Our target is an HTH arsR-type domain-containing protein from Flavobacteriales: MKLEITCTRAEANHKQLQNCMEALDNMEGSFQKMTKLLSIAGSDVRLRILYLLNLENELCPCDLADILKMSVPAISQHIRKIKDAGIINSRRDGQTLYYSLNKDETEIFSSIFKSIELIRKTA

And here is the minibinder we start from: PLSREALIDVLRDVGERLIARGFDPEAVQAFVDEAARQIRAGQRRAVANAAHFFFMELADQAGEDDDEDNPEPLSVYGLFRRFQDAYESHWQ

A model of the two together, with the target as the first chain:
């Protein structure tokens, strides 16, 4: 005859669950920001653009198009999405815009790109 | 491939449509004139970078959302794509 119940998860560590709930509440703004950034970076093309801007100080649209073997219109649409999210800044030099990572975002993306390098080493 | 003069014809038609949309005629004509000079000079990269710069400014002014798959033909992005398709046809 089985005796039950003192081993059920329903009677598990209530303090552990409360601590987890408080941890999520304390981080709510960070989750919202990271979700937005990951949504933008969740495109193969946009991820590569961001990687290149992290690798180089700044790049223009024609540089990105040449490197990625894409047309400038296709690059321009992706740049617009990244710019509208506040992830990159632009610098004008005559009729050319040069893009760079916003300094507030550089640390976050540097961490992401370190993870990409780790994946390469373990693949 | 598209001829140089056919590309310039597309550029001018795109400019006319931008003016009809209410963008500043002087700014649009200045872009069209300079891009035409760059096309005639064979300056592929300069044309592409200048077009990117100009159309990004117009999209900001219009408050247009990007539609990667299917921009409205007469939107800023639609007109940008029309020009760039001709550009790519010329410079294959």
């Amino acid at each position: 005859m089985k005796l039950e119940i003192t081993c059920t998860r329903a009677e598990a560590n209530h303090k552990q669950l409360q601590n987890c709930m408080e941890a999520l509440d304390n981080m709510e703004g960070s989750f919202q920001k990271m979700t937005k950034l990951l949504s933008i970076a969740g495109s193969d093309v946009r991820l590569r653009i961001l990687y290149l801007l992290n690798l180089e100080n700044e790049l223009c649209p024609c540089d990105l198009a040449d490197i990625l073997k894409m047309s400038v219109p296709a690059i321009s649409q992706h740049i617009r999405k990244i710019k509208d999210a506040g992830i990159i800044n632009s610098r004008r030099d005559g009729q050319t815009l040069y893009y760079s990572l916003n300094k507030d975002e550089t640390e976050i993306f540097s961490s992401i790109f370190k993870s990409i390098e780790l994946i390469r080493k373990t693949a | 491939p598209l001829s140089r003069e056919a590309l310039i014809d597309v550029l001018r038609d795109v400019g006319e449509r931008l003016i009809a949309r209410g963008f500043d005629p002087e700014a649009v004509q200045a872009f069209v004139d300079e891009a035409a000079r760059q096309i005639r000079a064979g300056q592929r990269r300069a044309v592409a970078n200048a077009a990117h710069f100009f159309f990004m400014e117009l999209a900001d002014q219009a408050g247009e959302d990007d539609d990667e798959d299917n921009p409205e033909p007469l939107s800023v992005y639609g007109l940008f794509r029309r020009f760039q398709d001709a550009y790519e046809s010329h410079w294959q």

The site centers on the target helix that carries Pro73, Ser76, Gln77 and Arg80. Alongside lie a patch around Cys62 and a stretch of loop and strand running from Arg92 to Tyr99. The binder covers this surface mainly with its third and fourth helices.

Every structure and outcome you will meet is a computed prediction, untested by experiment. Each trial makes one or more swaps in the best design so far, which we call the incumbent.

We begin with glutamate in place of Arg44, in the binder's third helix. This variant is expected to bind about as well as the incumbent. The arginine forms a salt bridge with the target's Asp66, while the glutamate finds no lasting partner, so that bridge seems dispensable. We keep the starting design.

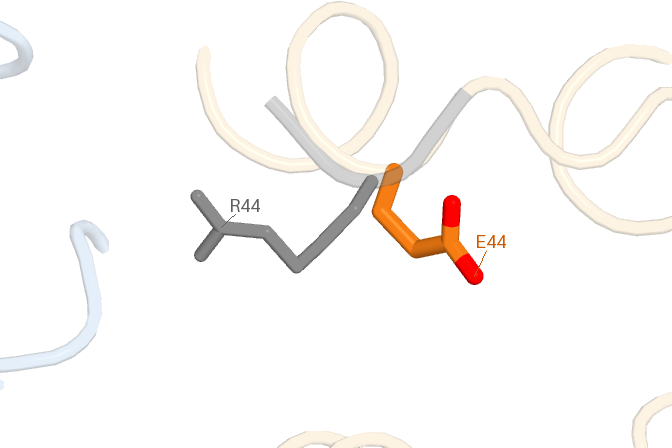
Glutamate (orange) in place of Arg44 (gray), with the old binder overlaid on the new pose and no target residue near enough to appear in blue. These views use one predicted model apiece and draw its polar contacts as dashes; a bond that most other predictions lack is treated as absent in the text.

Next come leucine in place of Ala59 and alanine in place of Asp60, in the third helix, with leucine in place of Glu88, in the fourth. Judged against the incumbent, they confer essentially no change in predicted binding, and we leave them behind. Position 60 gives up salt bridges to the target's Arg80 and Lys83, while Leu59 settles against that arginine. Leu88 still touches the target's Ser71, though without a hydrogen bond. Gains and losses may be cancelling.

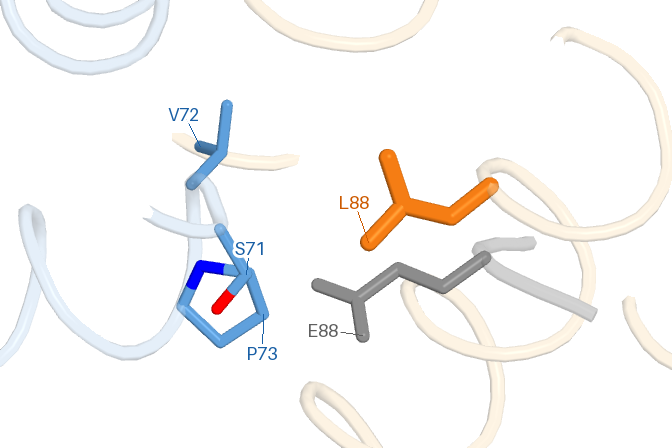
Leucine in place of Glu88, beside the target's Ser71, Val72 and Pro73.

Now the binder is modified through methionine in place of His52, and its predicted affinity falls sharply. This third-helix histidine nestles among the target's Pro61, Ser76, Ile79, Leu97 and Tyr99, hydrogen bonding to the serine and the tyrosine. With methionine, the binder cannot be placed reliably, perhaps because a flexible, greasy chain cannot satisfy those hydroxyl groups.

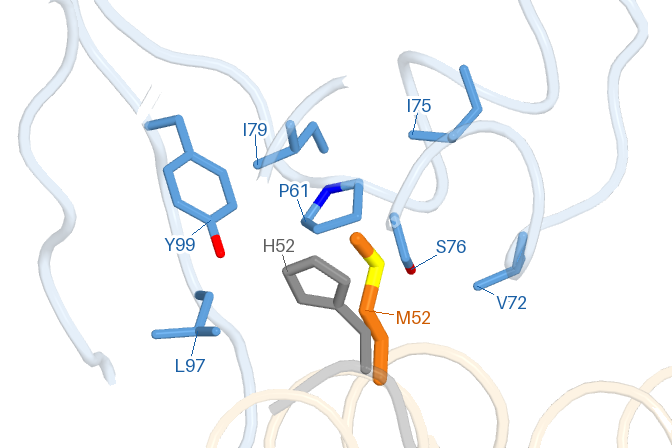
Methionine in place of His52, among the target's Pro61, Ser76, Ile79 and Tyr99.

Computed for threonine in place of Ala59, with glutamate in place of both Asp60 and the binder's loop residue Asp66: much the same binding. Thr59 gains a hydrogen bond to the target's Arg80, but Glu60 loses the aspartate's salt bridges despite keeping its charge, and Glu66 holds on to nothing. The incumbent stays.

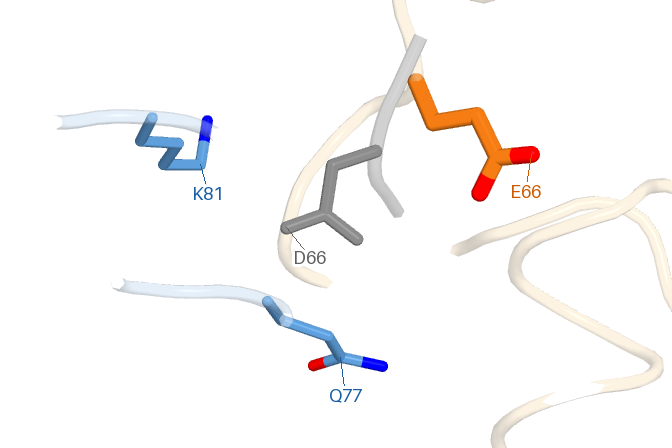
Glutamate in place of the binder's Asp66, near the target's Gln77 and Lys81.

The variant with asparagine in place of Phe53, in the third helix, is predicted to bind more tightly than the incumbent. The phenylalanine lies against the target's Arg92, Gln95 and Leu97. Asparagine keeps the leucine contact and adds a hydrogen bond to the backbone of Gln95. A small amide may suit this largely polar edge better than a ring does, although contacts also shift elsewhere. We carry Asn53 forward.

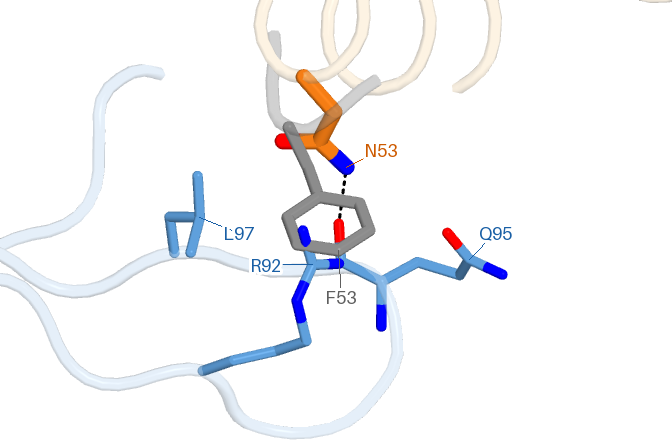
Asparagine in place of Phe53, with the target's Arg92, Gln95 and Leu97.

Further along that helix, we try aspartate in place of Met56, glutamate in place of Ala59 and tyrosine in place of Asp60. Against the new incumbent, they confer greatly diminished binding in the prediction. All three original residues engage the target's Arg80, and the methionine and aspartate also reach its Lys83. The variant has no trustworthy bound arrangement. Putting a charge where methionine packs could be costly, but we cannot separate the swaps.

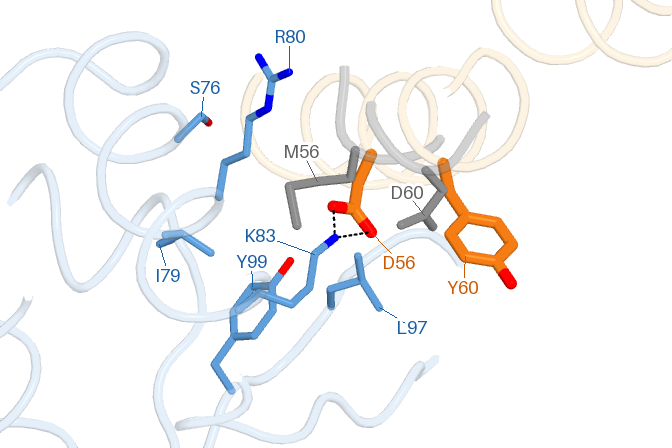
Aspartate in place of Met56 and tyrosine in place of Asp60, near the target's Ile79, Arg80 and Lys83.

With asparagine in place of Gln84, in the fourth helix, the binder's modelled affinity falls. Glutamine touches the target's Pro73 and Ala74 and hydrogen bonds to its Gln77. Asparagine retains only the proline, and the binder's Phe80 and Arg81 lose contacts with Gln77 too. The same amide, one carbon shorter, apparently lacks the reach.

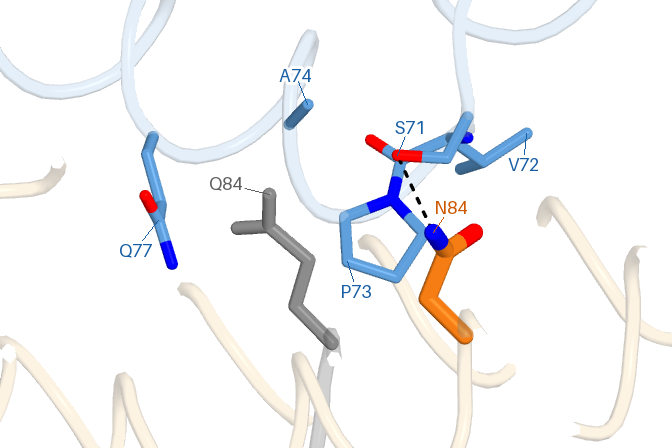
Asparagine in place of Gln84, by the target's Pro73, Ala74 and Gln77.

Computed for glutamine in place of Arg81, one helical turn away: weaker binding. Arginine both rests against the target's Gln77 and hydrogen bonds to it, whereas the glutamine makes no stable contact. Again, a hold on Gln77 seems to matter.

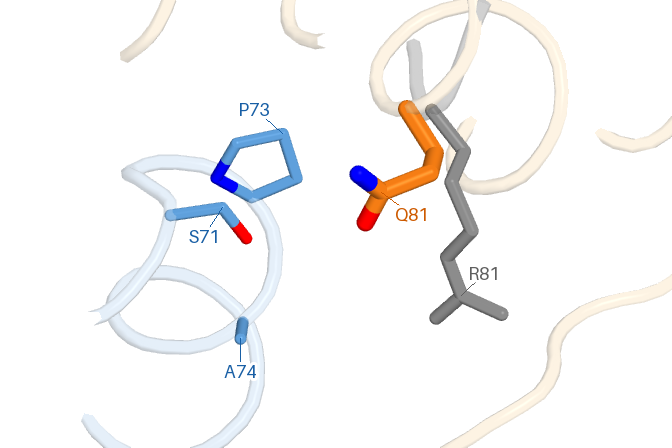
Glutamine in place of Arg81, old binder overlaid on the new pose, with the target's Ser71, Pro73 and Ala74.

Take asparagine in place of Asp60 together with two fourth-helix swaps, tryptophan in place of Tyr77 and tyrosine in place of Phe83. This variant is expected to bind less tightly than the incumbent. Position 60 trades its salt bridges for a hydrogen bond to the target's Arg80. The ring at 77 moves from that arginine to the target's Ser76 and Gln77, and position 83 lets go of the target's Pro73. Any of these could contribute.

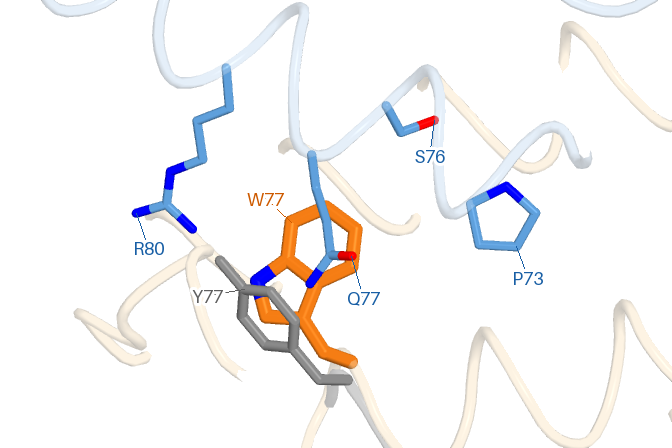
Tryptophan in place of Tyr77, old binder overlaid, with the target's Ser76, Gln77 and Arg80.

Judged against the incumbent, serine in place of the binder's Asp66 confers no real change in computed binding. A salt bridge to the target's Lys81 gives way to a hydrogen bond with its Asp84. The loop seems able to do without that bridge, and we retain the aspartate.

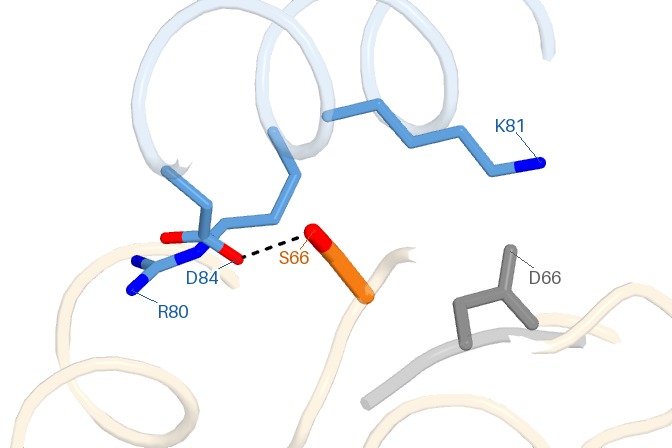
Serine in place of the binder's Asp66, near the target's Arg80, Lys81 and Asp84.

We next modify the binder through alanine in place of Glu88, and its predicted affinity drops. Both the hydrogen bond and the packing with the target's Ser71 disappear. Remember that leucine, in company with other swaps, keeps the packing at no net cost. What counts here may be a side chain long enough to reach the serine.

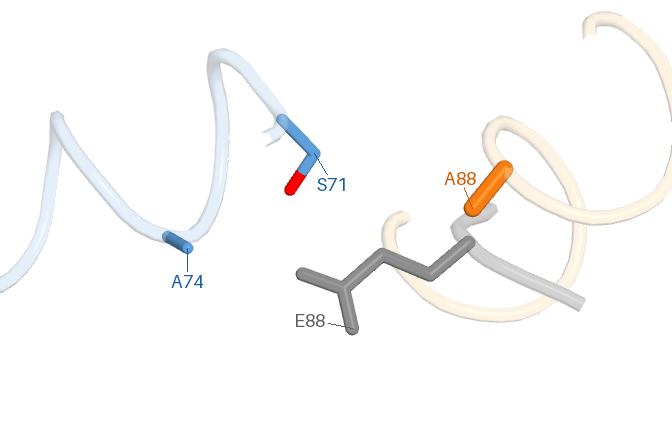
Alanine in place of Glu88, with the target's Ser71 and Ala74.

Computed for tyrosine in place of Asn53, aspartate in place of Glu68 and histidine in place of Tyr77: weaker binding. Tyr53 leans on the target's Arg92 and Leu97, much as phenylalanine does, and forfeits the bond to the Gln95 backbone. His77 loses touch with the target's Arg80, while loop position 68 has no regular partner either way. This fits a preference against rings at 53 without proving one.

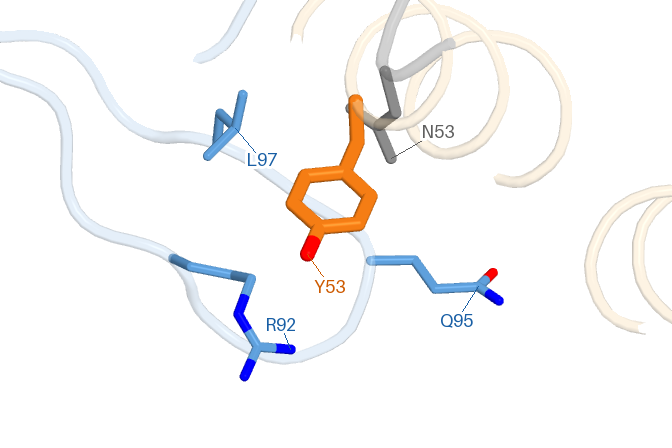
Tyrosine in place of Asn53, beside the target's Arg92, Gln95 and Leu97.

The variant with leucine in place of His52 is predicted to bind far less tightly than the incumbent. As with methionine, no dependable complex emerges. Neither hydrophobic replacement can reproduce the ring's shape or its hydrogen bonds to the target's Ser76 and Tyr99, which suggests that this pocket needs more than filling.

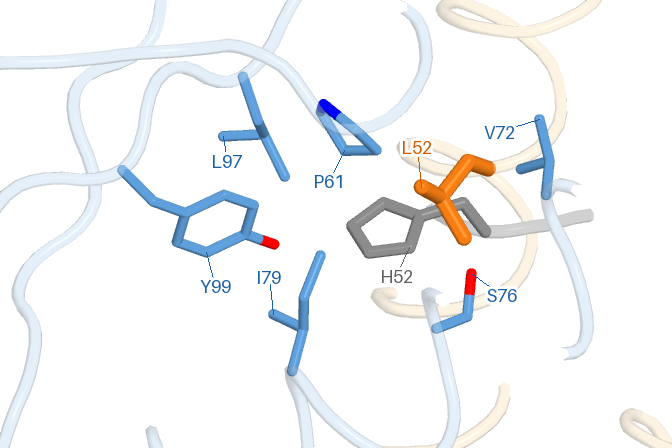
Leucine in place of His52, among the target's Pro61, Ser76, Ile79 and Tyr99.

Now consider tyrosine in place of both Phe55 and the binder's Asp66, with lysine in place of Tyr77. Relative to the incumbent, they confer much poorer modelled binding. Beforehand, Phe55 in the third helix lies across the target's Ser76, Gln77 and Arg80, the binder's Tyr77 meets the same arginine, and the aspartate pairs with the target's Lys81. A lysine might repel the arginine, but the new placement is too uncertain to tell us.

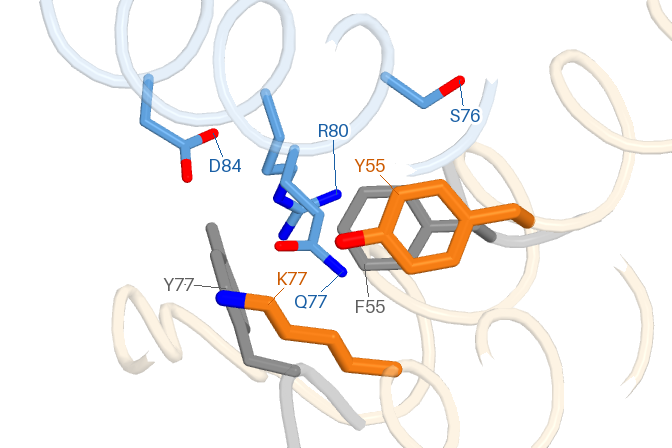
Tyrosine in place of Phe55 and lysine in place of Tyr77, near the target's Ser76, Gln77 and Arg80.

When the binder takes glutamate in place of Arg81, its computed affinity falls. The hold on the target's Gln77 is gone, and the glutamate only grazes its Pro73. You might blame the reversed charge, but neutral glutamine also loses ground, so the missing contact is the likelier common cause.

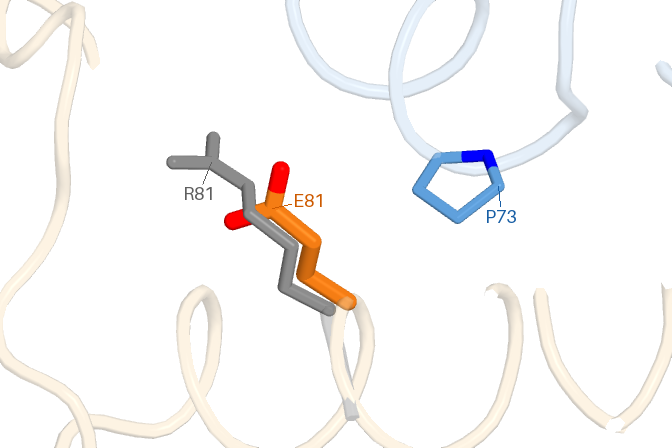
Glutamate in place of Arg81, old binder overlaid, next to the target's Pro73.

Computed for tyrosine in place of the binder's Asp66, this time alone: weaker binding. The salt bridge to the target's Lys81 goes, but serine gives that up harmlessly. The tyrosine packs against and hydrogen bonds to the target's Gln77, which the binder's Phe80 no longer touches, so the bulky ring may disturb a better arrangement. The loss is smaller than in the three-swap trial containing this tyrosine, suggesting that its companions there add to the damage.

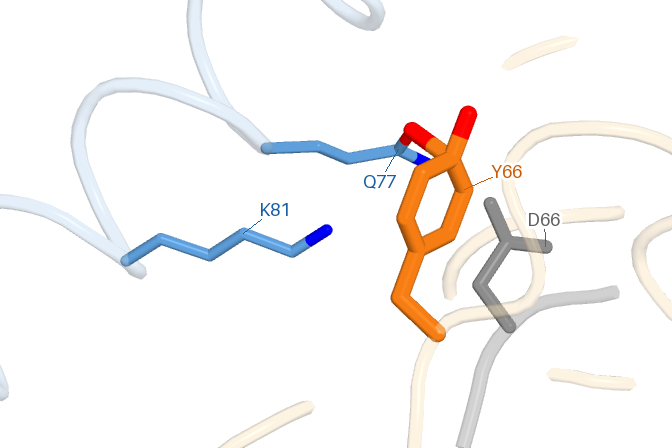
Tyrosine in place of the binder's Asp66, old binder overlaid, with the target's Gln77 and Lys81.

Take serine in place of Glu34, in the second helix, with phenylalanine in place of Tyr77 and tyrosine in place of Arg81. This variant is expected to bind far more tightly than the incumbent. Ser34 hydrogen bonds to the target's Gln95, where the glutamate has no steady partner, and the binder's Gln38 joins in. The ring at 77 leaves the target's Arg80 for its Pro73, Ser76 and Gln77.

Tyr81 preserves the packing and hydrogen bond with the target's Gln77, and also lies against Pro73 and Ala74, bonding to the alanine's backbone. A flat ring tipped with a hydroxyl plausibly suits this mix of nonpolar and polar surface. Some contacts lapse, including the hydrogen bond from the binder's Asn53. No single swap can claim the gain, and all three go forward.

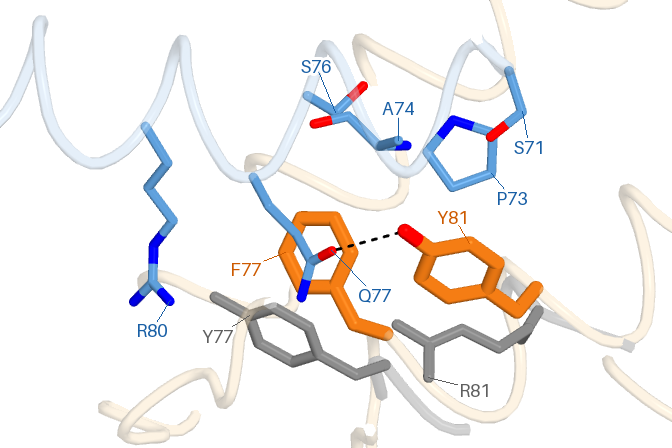
Tyrosine in place of Arg81 and phenylalanine in place of Tyr77, old binder overlaid, with the target's Pro73, Ala74, Ser76 and Gln77.

Judged against this incumbent, leucine in place of Gln38, in the second helix, confers about the same predicted binding. The hydrogen bond to the target's Gln95 dwindles to a glancing touch, so that bond appears to add little. We keep the glutamine.

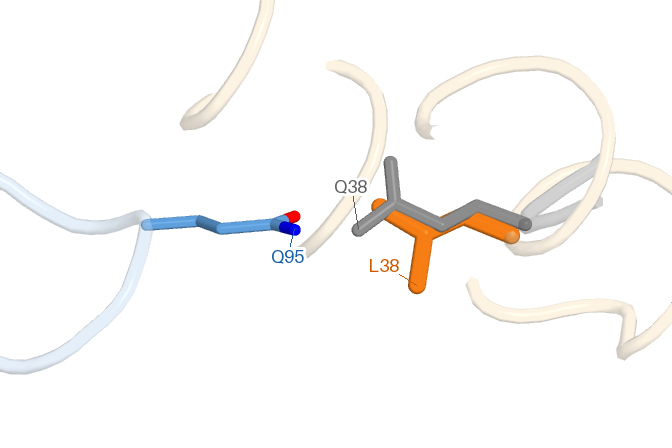
Leucine in place of Gln38, beside the target's Gln95.

The best design overall therefore carries Ser34, Asn53, Phe77 and Tyr81. Its interface is modelled with confidence, and it is predicted to bind far better than our starting point. Here is its sequence: PLSREALIDVLRDVGERLIARGFDPEAVQAFVDSAARQIRAGQRRAVANAAHNFFMELADQAGEDDDEDNPEPLSVFGLFYRFQDAYESHWQ

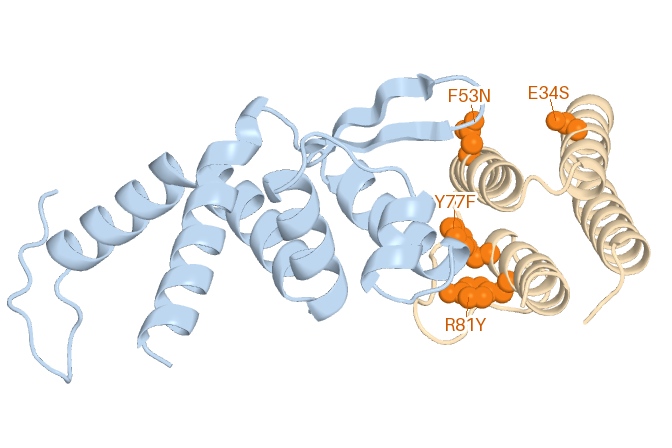
The whole final complex, with the target pale blue, the binder pale orange and the side chains that differ from the start as orange spheres.

So what does this target want? The predictions favor histidine at binder position 52, bonded to the target's Ser76 and Tyr99. They also favor a fourth helix that closely covers the target from Ser71 to Gln77. That means a residue at 81 that can both pack and hydrogen bond, the reach of glutamine at 84, and a long side chain at 88. The best combination seen puts tyrosine at 81 with phenylalanine at 77 and serine at 34. At 53, small, polar asparagine is preferred to phenylalanine.

Around the target's Arg80, the favored design keeps the binder's Met56 for packing and Asp60 for charge, though the salt bridges there seem negotiable. Binder positions 38 and 44 each tolerate the swap tried.

The predictions argue against hydrophobic substitutes at 52, shorter side chains at 84 and 88, anything at 81 that releases the target's Gln77, and a bulky ring at loop position 66. Be wary, too, of charges at binder positions 56 and 77, although that warning rests only on swaps made in combination.